Biochemist: The target is a bacterial MepB domain containing protein: MSPTLERIQTKLYGPSGLILSHYENEKEGRIYEACQFYLNEARIICRTAKITPKKIGQFVTFWNRNSVGVTQPFSYADAFDFYVINVAKGEQLGQFVIPKTVGISKGLIATDSKAGKRGFRVYPPWDCPTSNQAKRTQLWQLNYFIPVAEVVDTELVNALYS

The starting minibinder is: QDEDDDEDLGLTVEDFKKMSDDEFAQLIHDNPRAGRRAFRRALAAAGGSIDFSSAVEAVLSSSVDDISYADLFDAHAELKRQ

Folding the sequences together gives this model.
């Protein structure tokens, strides 16, 4: 388990009564610390986003491979409940908890009529995007953001993971 | 992004062949038009050493704005097989 996820478990999941089980590192996506686990009954696809030098925000990928070995976005038919994205900058730590339904409506997760995305940017509250498109993206993403601080809002955590 | 239309990324066939799936995803996301143009140029430069799949044909012949993500990633996988 990555150091970032160990801090999340200690500071966020433990105090909130969320039990992490069936932890698996993914074989690929190591640059984003790709893993899967359960929190109680919820199935989690988890990543840690990365700060990139040329653009504000943090980049992350979510993909698996099709039958011929080429990447594809996760789809509505895949068995998971949440995309979970850990973000850090200096001493600041946080987590986006994106329900599958929100990922579908925002075009991240594939359906029969939507292509989905293999990668996208996330904008924690400490990033200040300048373009209107990035600002609109941050606006909806922040509805699904949990700051990881010394005192954690366990009501918020349980609400987002429900 | 509108500004990436004017950008020359300076990427070669070998750069795309070495590029991981994660790096290619970031390139295309951050440079939707310039990335597509650079990749098309690289596919054209690879020439007859690459099989003409429907994805490769779509990248070479479609308008930059009409090339799907699926075609881009399928064509990138084909290029890496060389």
């Amino acid at each position: 388990m990555s150091p970032t996820l160990e801090r999340i478990q200690t500071k966020l999941y433990g105090p909130s009564g969320l039990i992490l089980s069936h932890y698996e590192n993914e074989k690929e996506g190591r640059i984003y610390e790709a893993c899967q686990f359960y929190l109680n009954e919820a199935r989690i696809i988890c990543r840690t986003a990365k700060i990139t030098p040329k653009k504000i925000g943090q980049f992350v990928t979510f993909w698996n491979r099709n039958s011929v070995g080429v990447t594809q976005p996760f789809s509505y038919a895949d068995a998971f409940d949440f995309y979970v994205i850990n973000v850090a900058k200096g001493e600041q730590l946080g987590q986006f908890v994106i329900p599958k339904t929100v990922g579908i409506s925002k075009g991240l997760i594939a359906t029969d009529s939507k292509a989905g995305k293999r990668g996208f940017r996330v904008y924690p509250p400490w990033d200040c995007p300048t373009s209107n498109q990035a600002k609109r993206t941050q606006l909806w993403q922040l509805n699904y953001f949990i700051p990881v601080a010394e005192v954690v809002d366990t009501e918020l955590v349980n609400a987002l993971y429900s | 992004q509108d500004e990436d239309d004017d950008e020359d990324l300076g990427l070669t066939v070998e750069d795309f062949k070495k590029m991981s799936d994660d790096e290619f995803a970031q390139l295309i996301h951050d440079n939707p038009r310039a990335g597509r143009r650079a990749f098309r140029r690289a596919l054209a430069a690879a020439g007859g050493s690459i099989d003409f799949s429907s994805a490769v044909e779509a990248v070479l012949s479609s308008s930059v704005d009409d090339i799907s993500y699926a075609d881009l990633f399928d064509a990138h996988a084909e290029l890496k097989r060389q």

Structural biologist: Every structure and outcome here is a computed prediction, unconfirmed by experiment.

Biochemist: What does Asp21Leu do to the binder?

Structural biologist: Asp21, in helix 2, forms a salt bridge with target Arg65 and rests against Thr71. The leucine design scores below the start. It has no reliable placement on the target, probably because leucine cannot pair with arginine's charge.

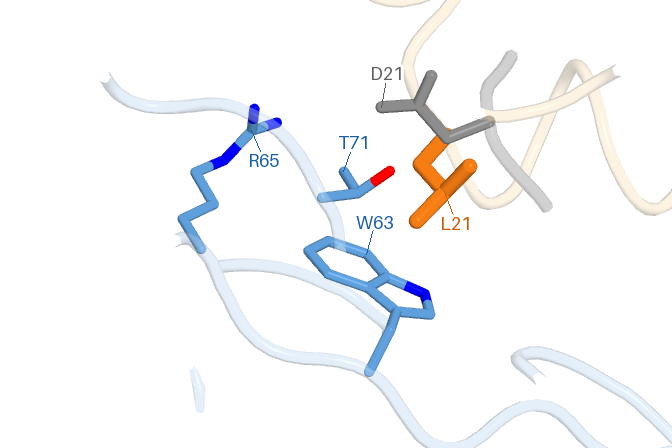
Asp21Leu near target Trp63, Arg65 and Thr71, with the old side chain gray, the new one orange and target residues blue. Here and below, any dashes link polar atoms that lie close in one sampled model; the text goes by what most predictions agree on, which may be fewer bonds.

Biochemist: And Asp22Ser/Asp74Val?

Structural biologist: Asp22, in helix 2, contacts target Ile31, Tyr32, Thr61 and Trp63, hydrogen bonding to Thr61 and Trp63. Binder Asp74, in helix 5, grazes target Val70. This design scores about level with the start, which remains the working design. Neither new residue keeps a steady contact and the binder sits differently, so the tie doesn't show that the original pose can spare Asp22.

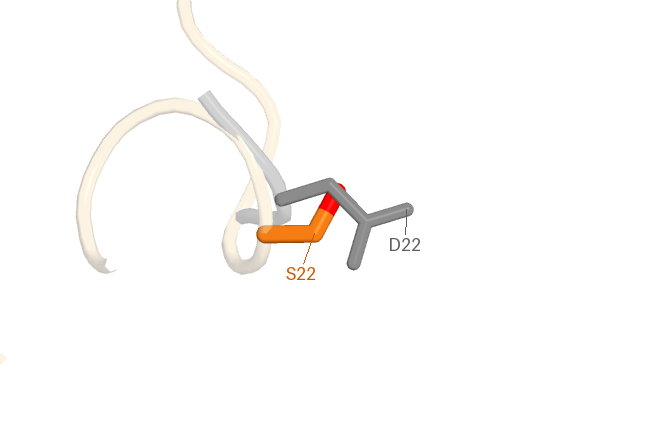
Asp22Ser, with the old binder overlaid on the new pose.

Biochemist: What about Asp22Ile alone?

Structural biologist: It replaces the same hydrogen-bonding aspartate, and comes out far behind in the prediction. No dependable pose emerges. Isoleucine's side chain cannot hydrogen bond to target Thr61 or Trp63, which may explain the loss.

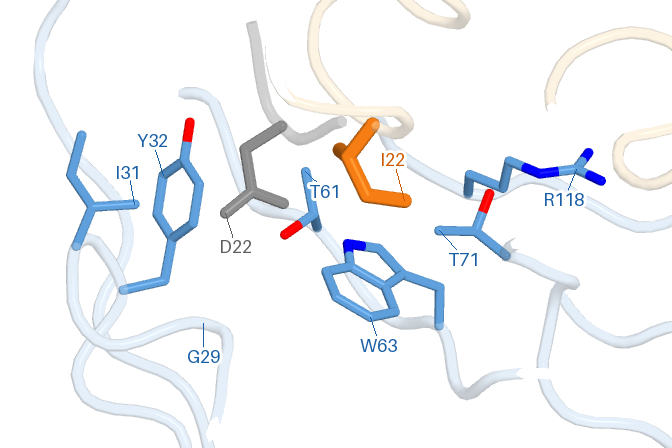
Asp22Ile, overlaid on the earlier pose, near target Ile31, Tyr32, Thr61 and Trp63.

Biochemist: How does Gln26Trp fare?

Structural biologist: Gln26, in helix 2, lies against target Phe59. The tryptophan design is a much poorer predicted binder. Its placement is uncertain; perhaps the bulky ring is hard to fit without shifting its neighbours.

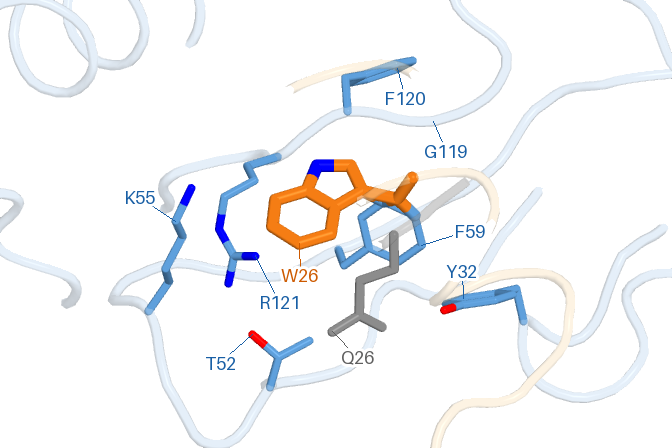
Gln26Trp near target Tyr32, Thr52 and Phe59.

Biochemist: What happens with Asp74Arg?

Structural biologist: Asp74 only brushes target Val70. This design scores above the start and becomes the working design. Arginine touches Val70 just as lightly, so contacts don't explain the gain, though removing a negative charge from a very acidic binder might help.

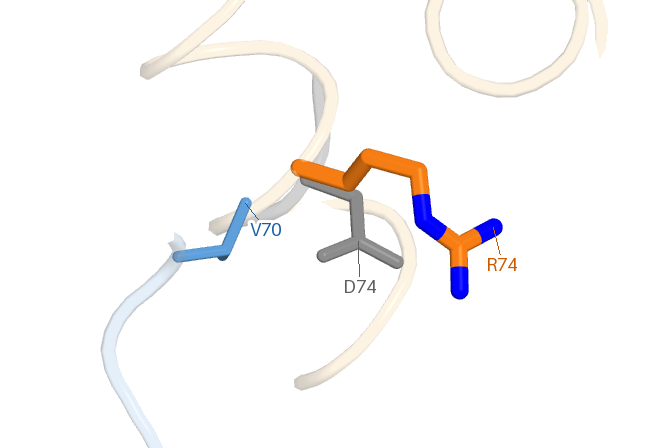
Asp74Arg beside target Val70.

Biochemist: And Phe52Thr/Arg74Ala on top of that?

Structural biologist: Phe52, in a binder loop, has no lasting target contact, while Arg74 skims target Val70. The pair comes out ahead in the prediction, and both mutations enter the working design. Contacts at both positions are unchanged, and neither mutation can take the credit alone. Position 74 apparently doesn't need a positive charge.

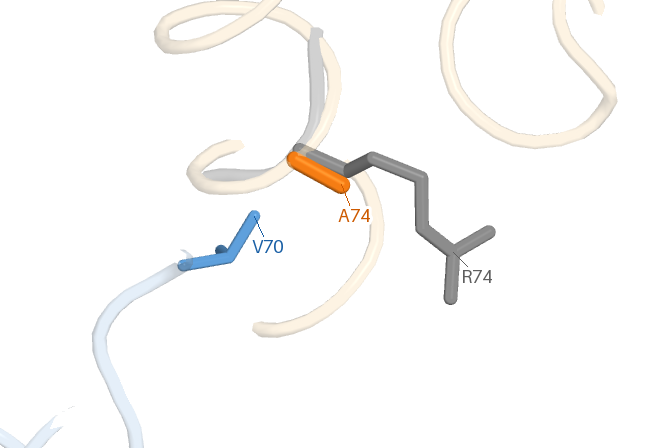
Arg74Ala beside target Val70.

Biochemist: What does Asp22Glu/Gly35Phe do?

Structural biologist: Asp22 hydrogen bonds to target Thr61 and Trp63; binder Gly35, in helix 3, has no regular target partner. The result scores far below the working design, with no trustworthy pose. Glutamate keeps the charge but may reach too far, or phenylalanine may crowd the binder's own fold.

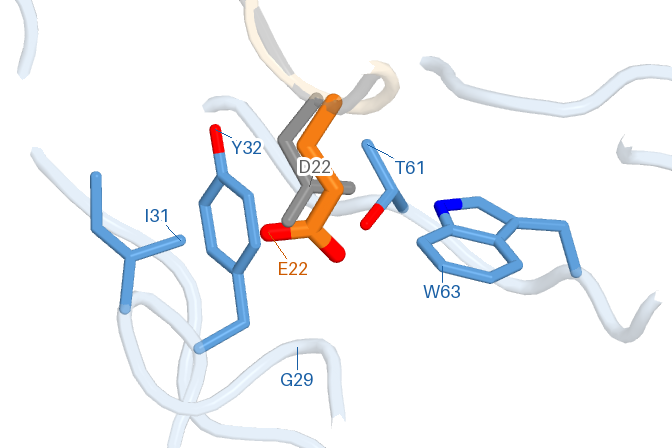
Asp22Glu, overlaid on the earlier pose, near target Tyr32, Thr61 and Trp63.

Biochemist: How about Gln1Met/Asp21Met?

Structural biologist: Gln1, at the binder's tip, makes no consistent target contact, whereas Asp21 pairs with target Arg65. This is a far poorer predicted binder than the working design. The pose changes, with Met21 against target Thr61, Trp63 and Arg118, and Met1 still uninvolved. The lost salt bridge is a plausible cause, although the mutations come together.

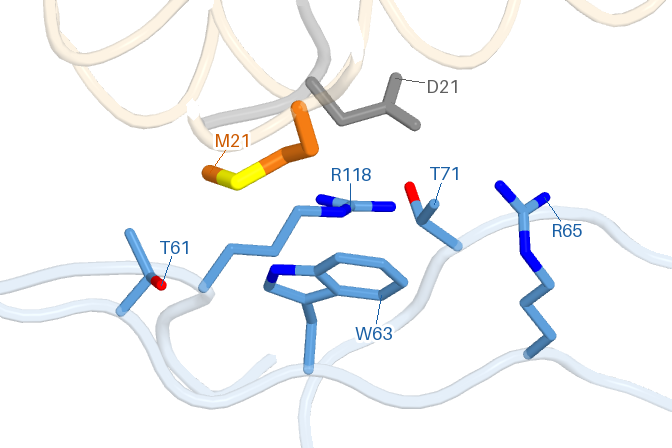
Asp21Met with target Thr61, Trp63, Arg65, Thr71 and Arg118.

Biochemist: And Asp21Ser?

Structural biologist: Again the aspartate facing target Arg65 and Thr71 is replaced. In the prediction, the design falls far behind the working design. The binder repositions and Ser21 finds no steady partner, suggesting that polarity without charge is not enough here.

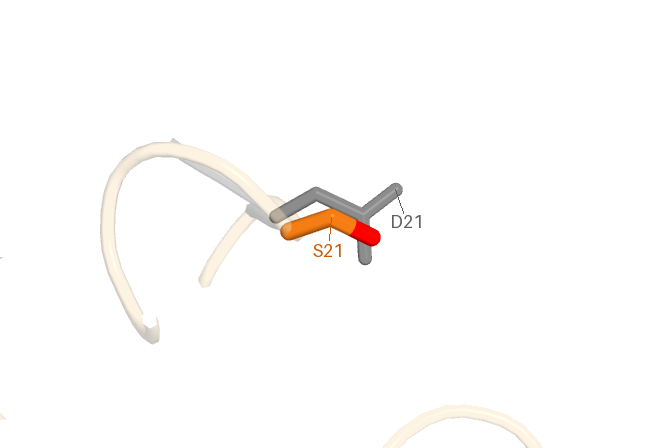
Asp21Ser, with the old binder overlaid on the new pose.

Biochemist: What comes of Ala77Ile?

Structural biologist: Ala77, in helix 5, only grazes target Val70 in the working design. Isoleucine scores far below it. Both Ile77 and binder Ala74 now press against Val70, so the added contact doesn't account for the loss. Possibly the branched side chain disturbs how the helix sits.

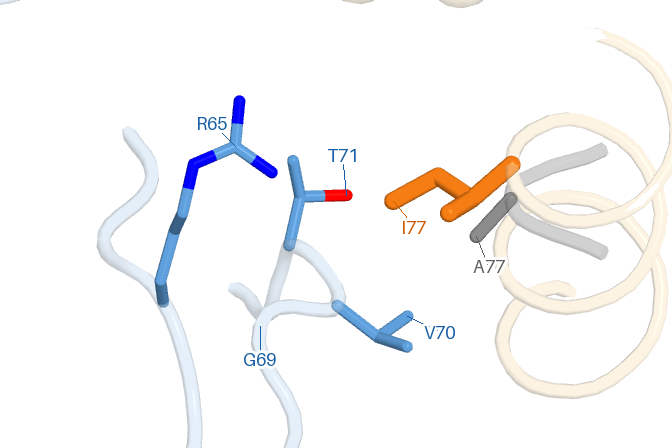
Ala77Ile near target Arg65, Val70 and Thr71.

Biochemist: What about Tyr69Trp/Phe73Lys?

Structural biologist: Both lie in helix 5, where Tyr69 brushes target Gly116 and Arg118, and Phe73 leans on that arginine. The pair makes a much poorer predicted binder than the working design, and cannot be placed with confidence. Lysine may repel Arg118, though tryptophan's bulk could also contribute.

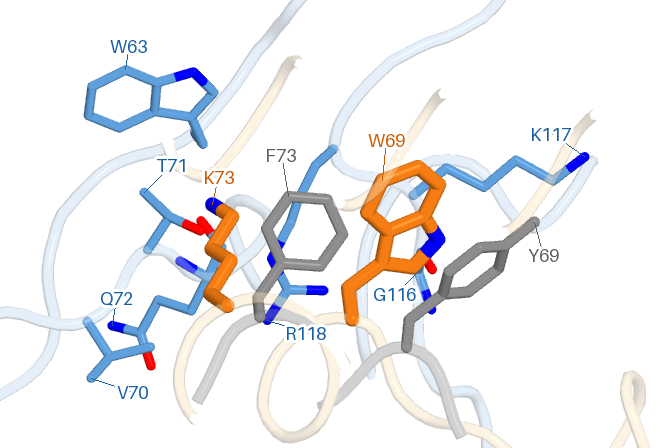
Tyr69Trp/Phe73Lys, overlaid on the earlier pose, near target Gly116, Lys117 and Arg118.

Biochemist: And Tyr69Ser?

Structural biologist: Tyr69 has only those glancing contacts with target Gly116 and Arg118. Serine gives a better predicted binder and joins the working design. It still skims Arg118 but no longer reaches Gly116. The ring seems unnecessary, although the contacts don't say why removing it helps.

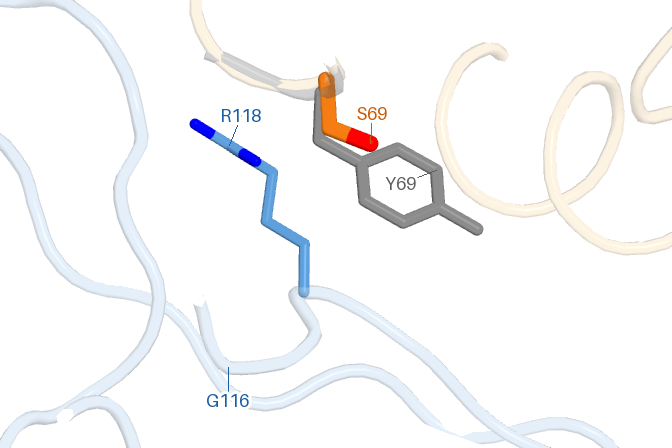
Tyr69Ser beside target Gly116 and Arg118.

Biochemist: How does Asp22Val/Asp30Gln fare?

Structural biologist: Asp22 hydrogen bonds to target Thr61 and Trp63. Binder Asp30, also in helix 2, forms a salt bridge with target Arg121 and meets Lys55 through packing and a backbone hydrogen bond. The prediction puts this design far behind the working design. In its altered pose, Val22 has no steady contact and Gln30 lies against target Lys117. Losing either carboxylate could be responsible.

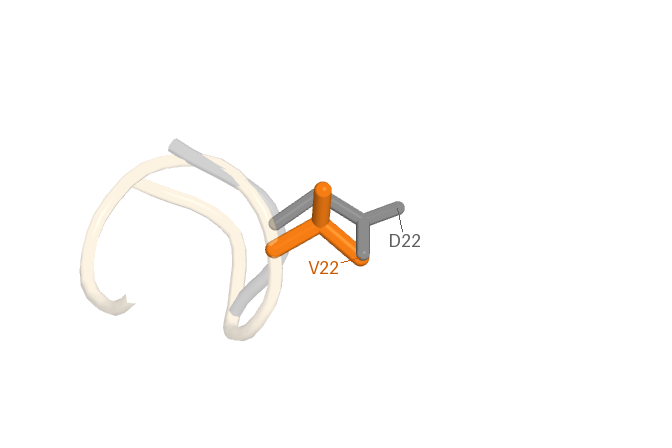
Asp22Val, with the old binder overlaid on the new pose.

Biochemist: What does His29Tyr/Phe73Val do?

Structural biologist: His29, in helix 2, nestles against target Phe59, Phe120 and Arg121, while binder Phe73 rests on target Arg118. This scores far below the working design, and no reliable pose results. Tyrosine may be too large for its site, or valine too short to cover the arginine.

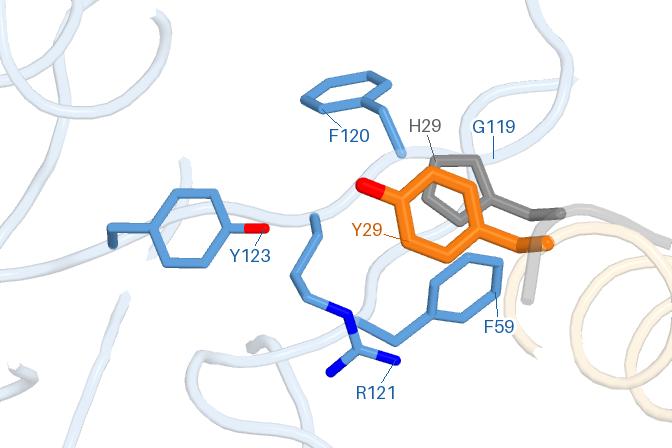
His29Tyr near target Phe59, Phe120 and Arg121.

Biochemist: And Asp21Ile?

Structural biologist: Asp21 supplies the salt bridge to target Arg65. With isoleucine, the design is a far poorer predicted binder than the working design. It docks differently, leaving Ile21 without a stable contact. Like leucine, methionine and serine, isoleucine lacks the charge this position appears to need.

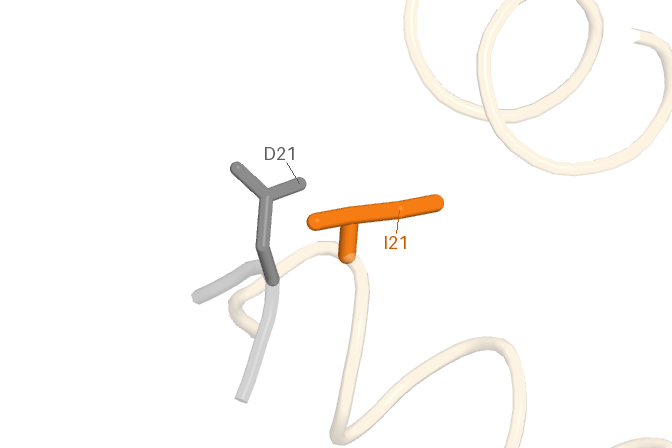
Asp21Ile, with the old binder overlaid on the new pose.

Biochemist: What happens with Asp22His/Gln26Trp?

Structural biologist: Asp22 sits among target Ile31, Tyr32, Thr61 and Trp63, and binder Gln26 against target Phe59. The design comes out behind the working design in the prediction. His22 still contacts Ile31, Tyr32 and Trp63 and hydrogen bonds to Thr61, while Trp26 spreads across target Thr52, Pro53 and Phe59. Binder Asp21 and Ala25 also gain contact with Trp63. The extra packing may not repay the lost charge and hydrogen bond to Trp63, or the strain of fitting larger rings.

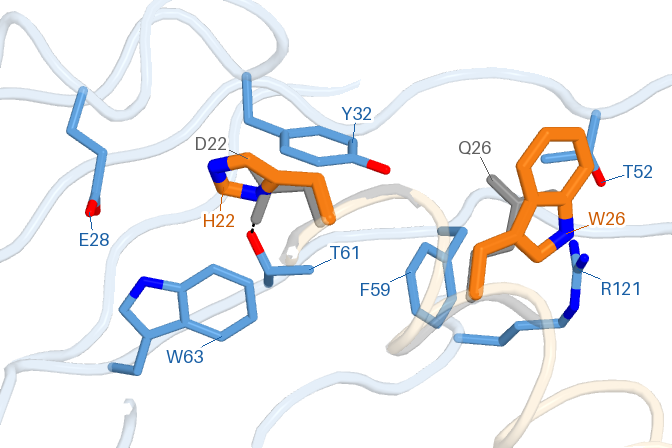
Asp22His/Gln26Trp with target Tyr32, Thr52, Phe59, Thr61 and Trp63.

Biochemist: How about Phe73Pro?

Structural biologist: Phe73 lies against target Arg118. Proline scores far below the working design, leaving the placement uncertain. It removes the aromatic ring and probably distorts helix 5 as well.

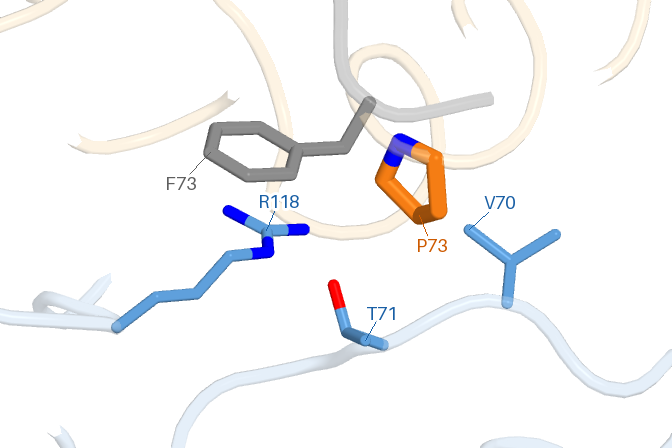
Phe73Pro, overlaid on the earlier pose, near target Val70, Thr71 and Arg118.

Biochemist: Which design ranks highest overall?

Structural biologist: The one carrying Phe52Thr/Tyr69Ser/Asp74Ala relative to the start. It is a far better predicted binder than the start, with a confidently modelled interface. Its sequence is: QDEDDDEDLGLTVEDFKKMSDDEFAQLIHDNPRAGRRAFRRALAAAGGSIDTSSAVEAVLSSSVDDISSADLFAAHAELKRQ

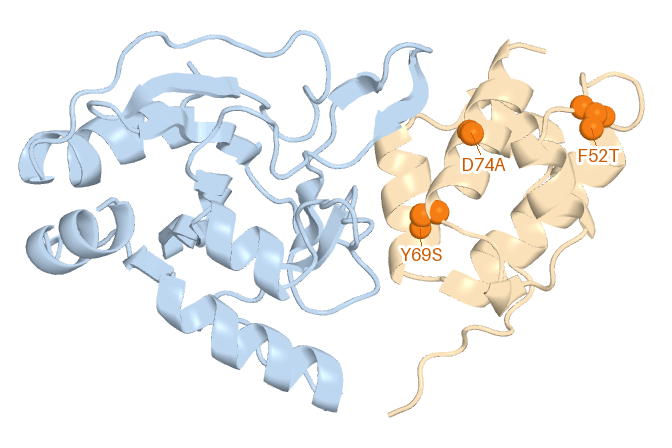
The whole final complex, with the target pale blue, the binder pale orange and the Phe52Thr/Tyr69Ser/Asp74Ala side chains as orange spheres.

Biochemist: So what does this target want from a binder?

Structural biologist: The predictions favor keeping the contact face of helix 2 intact. That means a negative charge at position 21 for target Arg65, and a short, hydrogen-bonding aspartate at 22 for target Thr61 and Trp63. Binder Gln26 and His29 cover the area around target Phe59, and binder Asp30 engages target Lys55 and Arg121, though the evidence for positions 29 and 30 comes only from paired mutations.

In helix 5, they favor aromatic Phe73 against target Arg118, with small residues around it: serine at 69 and alanine at 74 and 77. Threonine at 52 accompanies these, but its own contribution is unresolved.

They disfavor uncharged residues at 21, branched hydrophobic ones at 22, tryptophan at 26, isoleucine at 77 and proline at 73. Preserving the polar pairings appears to matter more for predicted binding than adding bulk to gain contact.